Our target is bacterial hemerythrin.

Target sequence: MKPTDQLKKEHEAILLLLRVLDKVAARLEAGERVDATDLDRMLEFIRIFADRCHHGKEETFLFPALEEAGMPREGGPVGVMLQEHDQGRRYVEALSKAVAGYQADDPEAAASFAASARSYIQHLTQHIEKENHILFPMADRFLSDGKQKALLNAFDRIEEEVVGKGKHEEFHLLLDHLSEVYLK

Starting minibinder: MTNFEKLPLEKLEAIARFTRRDFYLYFAGKKSANARRFKKEFLEFFGVLMKEIRKKRRELGLS

In silico complex, binder last:
């Protein structure tokens, strides 16, 4: 298995969460109540699985390896991806504020959530498409087999440190729950 | 195997738009040996992509 294959599998989980997020935004706009625990757990998935772990693997190990192999950072694809990670974090902050407002019965929280959610979904979906179909295929050509094995070992370490076994199971069960509730 | 032959035309065309918009122009003017090598590999990638797009468009009777 290549390091980019692992990252692409993680993208599938993230995209599933984004489908749920879209349905939740629609329910809130329609005036329907949504379980606030679901919103808190979605934010936790985004912060830990998608950002600290998944983007952490990319920023700490993959992107530096690509730069070392000759892919330019400034004026190149690595710089674009890093800027998009930062913009994604800003959208997550806006989502977090909207969730807090919803829990405090702020009458504008549903609209704020929906706007932030849609921006995040559009941004991250396009970001993932560029990684899956442009950056990762190039990474597969530029990185030696030895470097790819080293990346997989590094990914295992960060996954254990950031997510851990128990939290990984919780996120799997979370995605099953959210899919059953919102994607039926 | 991640090859373009297995992807539908709509996906390939989206990939081409993202490539042109975000990645292609960044290589203009770069002159280091590493940048030239990377630009060459990137242009080969894009050439293969566009060849497959043209092939699928012909198969569907498109221009």
């Amino acid at each position: 298995m290549k390091p980019t294959d692992q990252l692409k599998k993680e993208h599938e989980a993230i995209l599933l969460l984004l489908r749920v997020l879209d349905k939740v935004a629609a329910r809130l706009e329609a005036g329907e109540r949504v379980d606030a625990t679901d919103l808190d757990r979605m934010l936790e998935f985004i912060r830990i699985f998608a950002d600290r772990c998944h983007h952490g693997k990319e920023e700490t190990f993959l992107f530096p390896a690509l730069e070392e192999a000759g892919m330019p950072r400034e004026g190149g694809p690595v710089g674009v991806m890093l800027q998009e990670h930062d913009q994604g974090r800003r959208y997550v902050e806006a989502l977090s504020k909207a969730v807090a407002g919803y829990q405090a019965d702020d009458p504008e929280a549903a609209a704020s959530f929906a706007a932030s959610a849609r921006s995040y979904i559009q941004h991250l979906t396009q970001h993932i498409e560029k990684e899956n179909h442009i950056l990762f295929p190039m990474a597969d050509r530029f990185l030696s087999d030895g470097k790819q094995k080293a990346l997989l070992n590094a990914f295992d370490r960060i996954e254990e440190e950031v997510v851990g076994k128990g939290k990984h199971e919780e996120f799997h069960l979370l995605l099953d729950h959210l899919s059953e509730v919102y994607l039926k | 195997m991640t090859n373009f032959e297995k992807l539908p035309l709509e996906k390939l065309e989206a990939i081409a738009r993202f490539t042109r918009r975000d990645f292609y122009l960044y290589f203009a003017g770069k002159k280091s040996a590493n940048a030239r090598r990377f630009k060459k590999e990137f242009l080969e990638f894009f050439g293969v992509l566009m060849k497959e797009i043209r092939k699928k468009r012909r198969e569907l009777g498109l221009s």

Every structure we discuss is a computational prediction, and every effect is calculated at the binding interface rather than measured.

## Mutant 1

We begin with two binder substitutions, K30→H and R37→Y. K30, in a loop, only grazes target E74 and G75, while R37, in helix 2, hydrogen-bonds to the backbone of target A69 and rests against F142.

Predicted binding is essentially unchanged, so we keep the parent sequence, our best so far. H30 brushes G75, Y37 makes no lasting contact, and binder L7 picks up target H133. The arginine's contacts seem dispensable here.

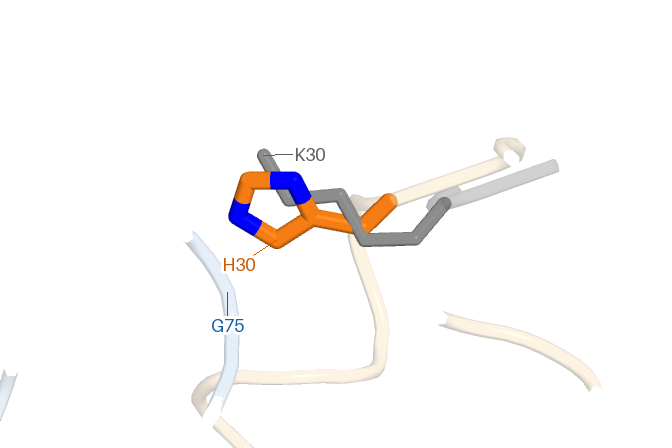
K30→H near target G75, with the old side chain gray, the new one orange and target residues blue. Dashes in these pictures mark polar contacts in a single prediction; the text counts only contacts that most of the models share.

## Mutant 2

Next come F27→Y and F38→I. In helix 1, F27 lies against target P77; in helix 2, F38 contacts target M71 and F142.

By the model, this mutant is less likely to bind, and we set it aside. It has no reliable placement on the target. Isoleucine may fill the nonpolar patch less well than a ring, but either substitution could be responsible.

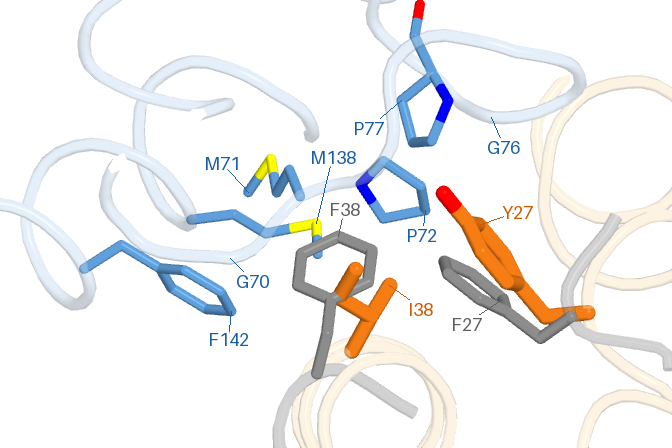
F38→I and F27→Y with target residues including M71, P77 and F142.

## Mutant 3

Now consider F23→I and F27→W. Binder F23 nestles among target P77, V80, M81, K130 and I134, sharing P77 with F27.

The pair is predicted to impair binding, so the parent sequence stays. No trustworthy complex emerges. Shrinking such a well-surrounded side chain might leave a cavity, or tryptophan might crowd its neighbors.

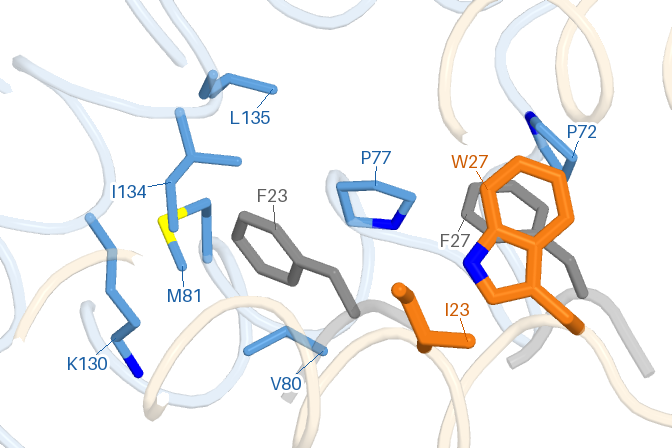
F23→I and F27→W overlaid on the parent pose, around target P77, M81 and I134.

## Mutant 4

Here K11→R accompanies F27→I, both in helix 1. K11 forms a salt bridge with target E129, and F27 touches target P77.

The model finds binding about equally likely, and neither substitution is kept. R11 preserves the bridge, I27 merely skims target G75, and binder T2 and L7 gain target P137 and H133, respectively. Apparently position 27 can do without a ring.

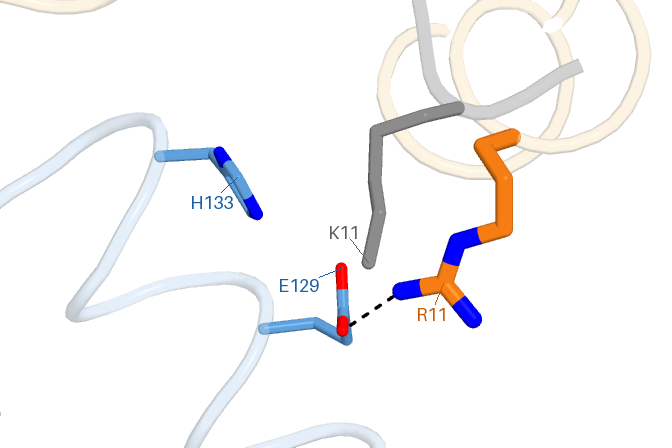
K11→R beside target E129 and H133.

## Mutant 5

We turn to D22→S and R37→I. D22, in helix 1, pairs with target K130, although the negatively charged E84 is close by. R37 holds target A69 and F142.

Binding becomes less likely in the model, and we keep the parent sequence. The binder cannot be placed with confidence. Since tyrosine is tolerated at 37, we suspect the lost aspartate salt bridge, though isoleucine could also contribute.

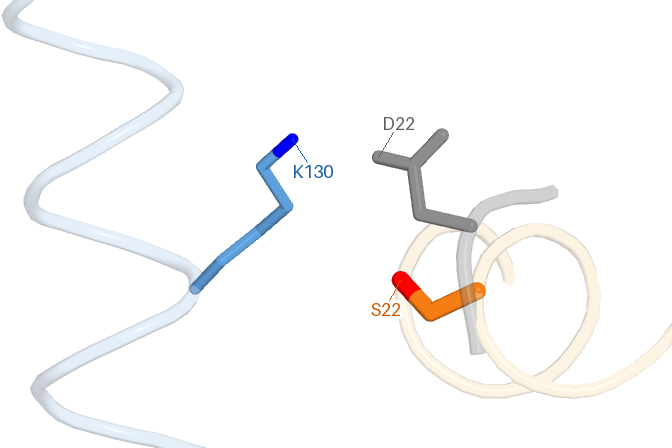
D22→S overlaid on the parent pose, beside target K130.

## Mutant 6

This mutant combines F27→V and E41→V. F27 leans on target P77, and E41, in helix 2, on target F142.

Together they are predicted to improve binding, and both enter the parent sequence. V27 has no stable contact, but V41 meets target M138, R141 and F142. Binder L7 gains target H133, binder T19 gains I134, and binder F23 trades V80 for L135. Valine plausibly suits the largely nonpolar surface opposite position 41 better than a carboxylate, which is costly to pull out of water.

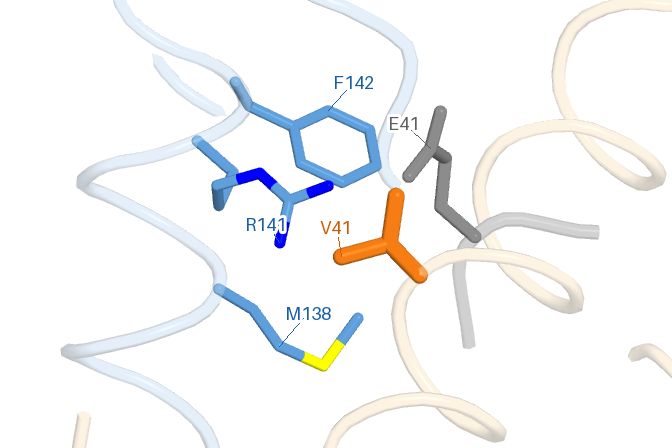
E41→V with target M138, R141 and F142.

## Mutant 7

Back in helix 1, we take K11→Q and Y26→P. K11 has its salt bridge to target E129, while Y26 covers target G75 and G76.

This mutant is far more likely to bind, by the model, and becomes the parent sequence. Q11 hydrogen-bonds to E129, P26 sits against G75, and binder K30 now hydrogen-bonds to the backbone of target E74. Compact, rigid proline may help the binder settle against this glycine-rich loop, although we cannot separate its effect from glutamine's.

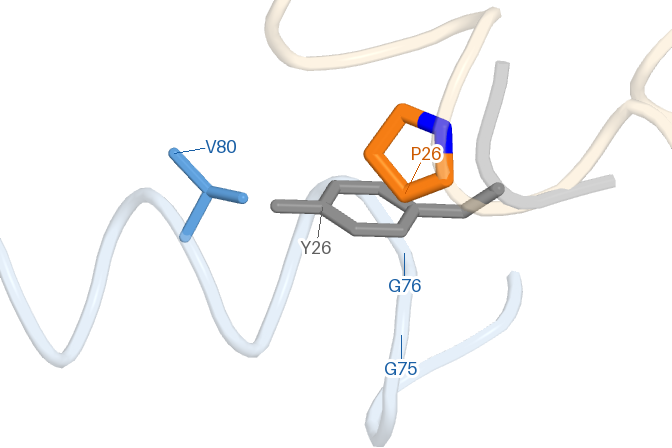
Y26→P with target G75, G76 and V80.

## Mutant 8

What about A14→R and F18→N, also in helix 1? A14 has no consistent partner, and F18 lies across target Q126 and K130.

The prediction is improved binding, so we carry both forward. R14 reaches Q126 and forms a salt bridge with target E129, which binder I15 now touches too. N18 hydrogen-bonds to Q126 while staying against K130. This polar stretch of target helix seems to favor polar partners.

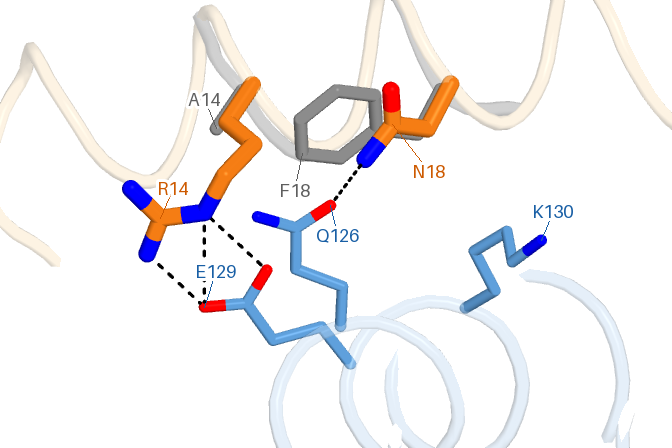
F18→N and A14→R facing target Q126, E129 and K130.

## Mutant 9

Our next pair is L7→H and V27→Y. In the current parent sequence, loop residue L7 touches target H133, and V27 now touches target P72.

These substitutions are predicted to impair binding and are dropped. H7 adds a hydrogen bond to H133, and Y27 spreads over target P72, G76 and P77. However, binder T2 and K30 lose their hydrogen bonds to the target backbone, and binder N34 leaves G70. The larger ring may gain its contacts by disturbing the surrounding fit.

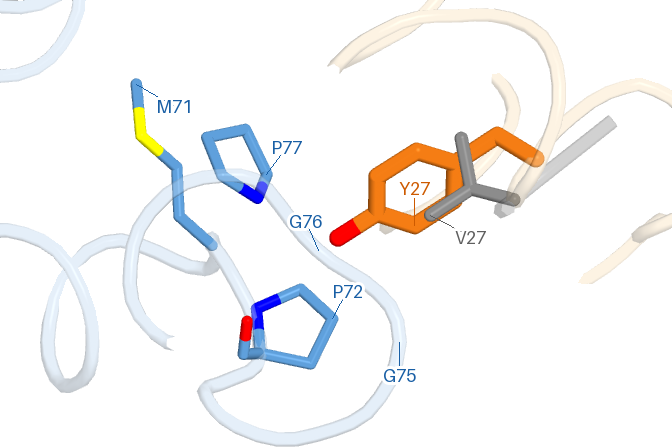
V27→Y with target residues including P72, G76 and P77.

## Mutant 10

In helix 2, we examine F38→Y and F45→R. F38 now sits among target M71, P72, P77, M138 and F142; F45 contacts target P137, M138 and R141.

The modelled chance of binding holds steady, as does the parent sequence. Y38 keeps the same partners, suggesting that either ring fits. R45 lies along target I134 and P137 and hydrogen-bonds to the H133 backbone, perhaps offsetting the bond that binder T2 loses there.

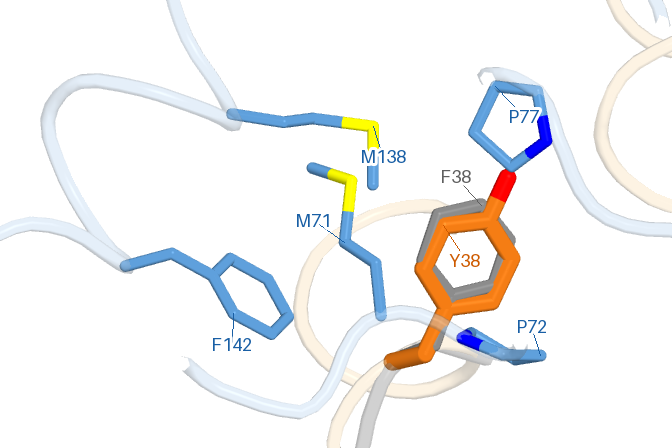
F38→Y among target M71, P72, P77, M138 and F142.

## Mutant 11

Now we have T2→L and E44→Y. T2, in the opening loop, hydrogen-bonds to the backbone of target H133. E44, in helix 2, forms a salt bridge with target R141.

Predicted binding hardly moves, and we adopt neither. L2 shifts to target P137, and Y44 only grazes R141. Both polar interactions are gone, so neither appears essential.

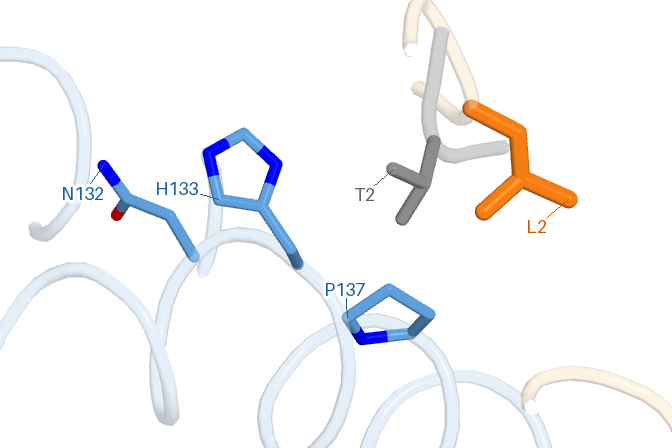
T2→L near target N132, H133 and P137.

## Mutant 12

Consider I15→L with P26→Q. In helix 1, I15 contacts target E129 and H133, and P26 contacts target G75.

By the model, this mutant is about as likely to bind as the parent sequence, which we retain. L15 adds target K130 and I134, Q26 moves onto G76 and V80, and binder K30 gains G75. Extra contacts need not help, and proline seems replaceable at 26.

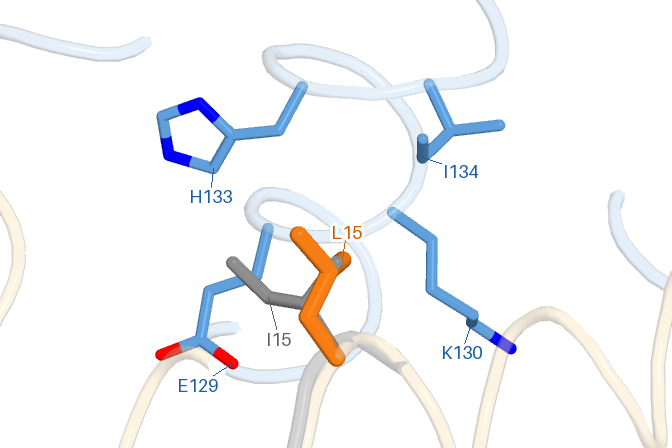
I15→L with target E129, K130, H133 and I134.

## Mutant 13

Here T2→N joins N34→K. T2 bonds to the target's H133 backbone, while N34, in helix 2, rests on target G70.

There is no appreciable change in predicted binding, so the parent sequence stands. N2 makes only glancing contact with target H133 and P137, and K34 keeps G70. Again, the threonine's hydrogen bond looks optional.

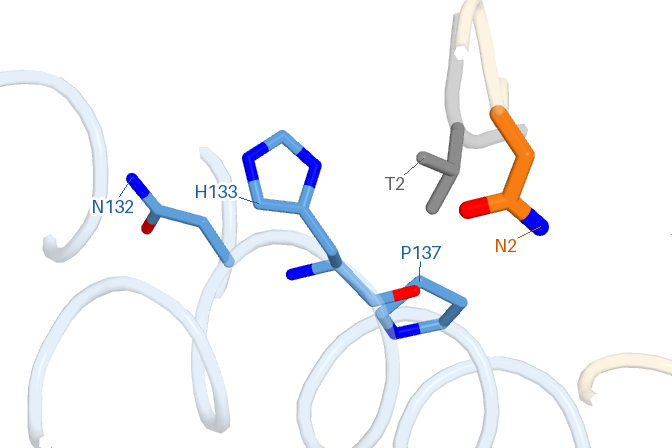
T2→N near target N132, H133 and P137.

## Mutant 14

We move to N18→E and L43→I. N18 hydrogen-bonds to target Q126 and touches K130; L43, in helix 2, has no persistent target contact.

The model makes this mutant less likely to bind, and we discard it. E18 still touches both partners, but loses the hydrogen bond and brings negative charge near target E129. With I43 still off the interface, those changes are the likelier cause.

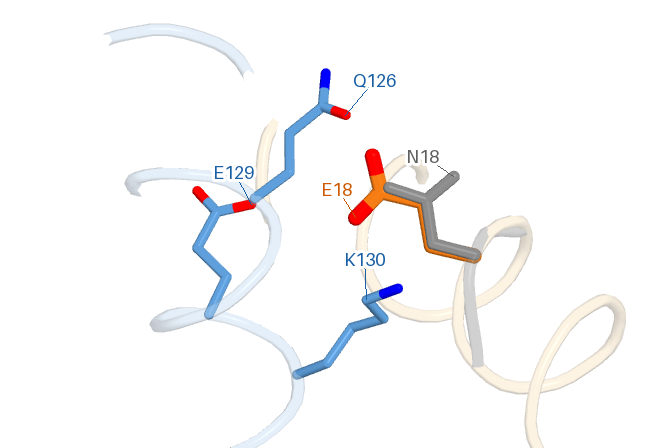
N18→E with target Q126, E129 and K130.

## Mutant 15

Next are N34→H and F45→M. N34 meets target G70, and F45 covers target P137, M138 and R141.

The predicted effect is roughly neutral, and neither is carried forward. H34 stays on G70, while M45 lies against target I134, P137 and M138. A long, flexible side chain can apparently stand in for this ring, as arginine also suggests.

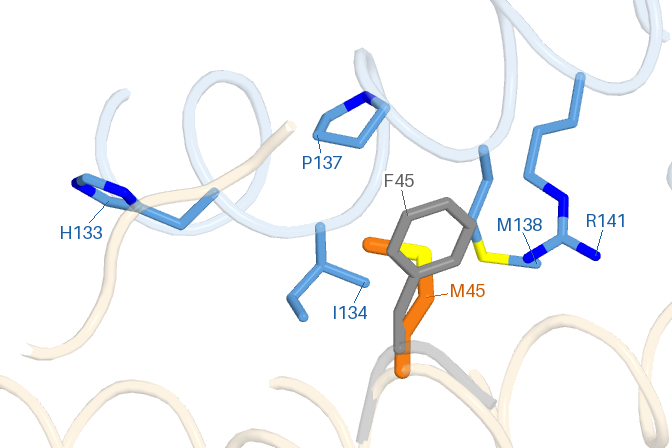
F45→M with target residues including I134, P137 and M138.

## Mutant 16

Take I15→T together with F38→D. I15 lies against target E129 and H133; F38 occupies the patch formed by target M71, P72, P77, M138 and F142.

This pair is predicted to impair binding severely, leaving the parent sequence in place. There is no dependable bound structure to inspect. Putting a charge into that nonpolar patch is probably costly, though the smaller, polar threonine may add to the loss.

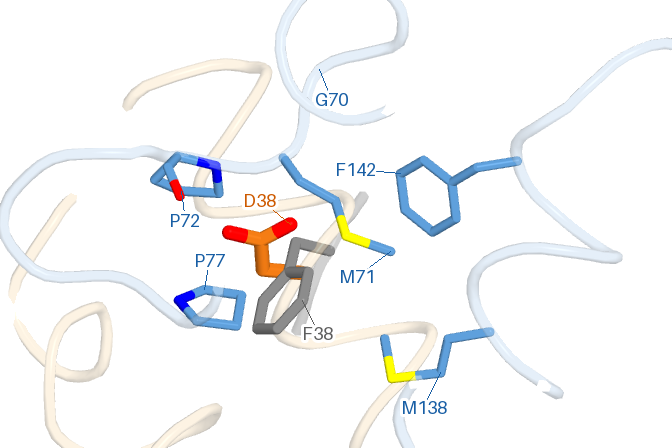
F38→D overlaid on the parent pose, around target M71, P77, M138 and F142.

## Mutant 17

Now we pair P26→H with K30→N. P26 touches target G75, and K30 hydrogen-bonds to the backbone of target E74.

Binding is far less likely, by the model, so both are rejected. H26 scarcely reaches G75, and N30 has no regular partner. The binder seems to lose its hold on this loop. Replacing K30 is tolerated in mutant 1, but there it has no hydrogen bond to lose.

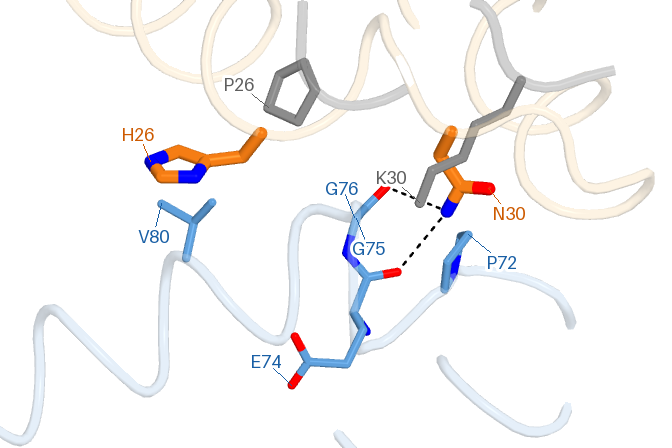
P26→H and K30→N with target residues including E74, G75 and G76.

## Mutant 18

Here the substitutions are T19→Y and E44→D. T19, in helix 1, sits against target K130 and I134, and E44 pairs with target R141.

The model predicts greatly impaired binding, and we keep neither. D44 retains the salt bridge, Y19 contacts target I134 and M138, and binder I15 gains I134. But binder T2 loses its hydrogen bond, and Q11 and R14 no longer nestle against target E129 and Q126, respectively. Bulky tyrosine may be nudging helix 1 out of place.

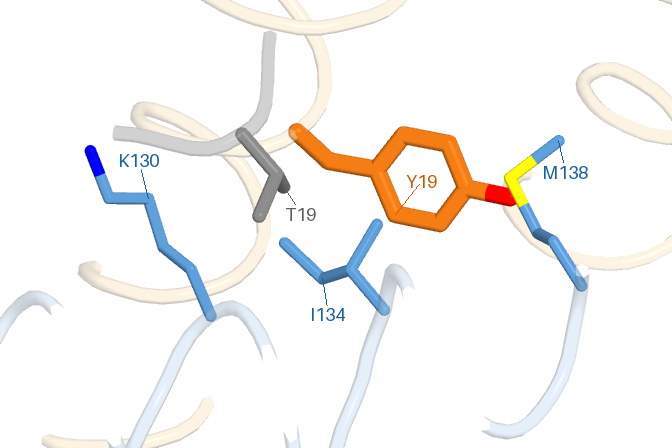
T19→Y with target K130, I134 and M138.

## What this target wants

The best design is mutant 8, carrying K11→Q, A14→R, F18→N, Y26→P, F27→V and E41→V. By the model, it is far more likely to bind than the start.

Its sequence: MTNFEKLPLEQLERIARNTRRDFYLPVAGKKSANARRFKKVFLEFFGVLMKEIRKKRRELGLS

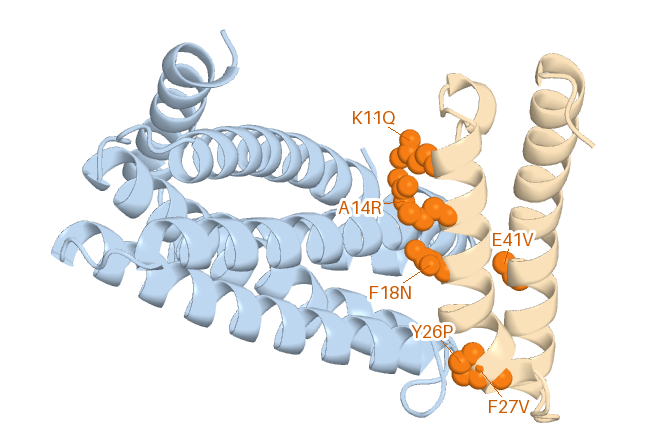
The final complex, with the target pale blue, the binder pale orange and side chains that differ from the start as orange spheres.

The predictions favor a nonpolar center: binder F23 against target P77, M81, I134 and L135, phenylalanine or tyrosine at 38 against M71, M138 and F142, and valine at 41 beside it. Along target Q126, E129 and K130, they favor hydrogen bonds and complementary charges from binder Q11, R14, N18 and D22. At the target's glycine-rich loop, they favor proline or glutamine at binder position 26, a compact residue at 27, and lysine at 30 reaching the E74 backbone.

Binder positions 2, 34, 44 and 45 look more forgiving. Because substitutions come in pairs, these individual preferences remain inferences. With that caution, the predictions argue against shrinking the rings at 23 and 38, placing negative charge at 18 or 38, adding bulk at 19 or 27, and giving up the polar contacts of D22 and K30.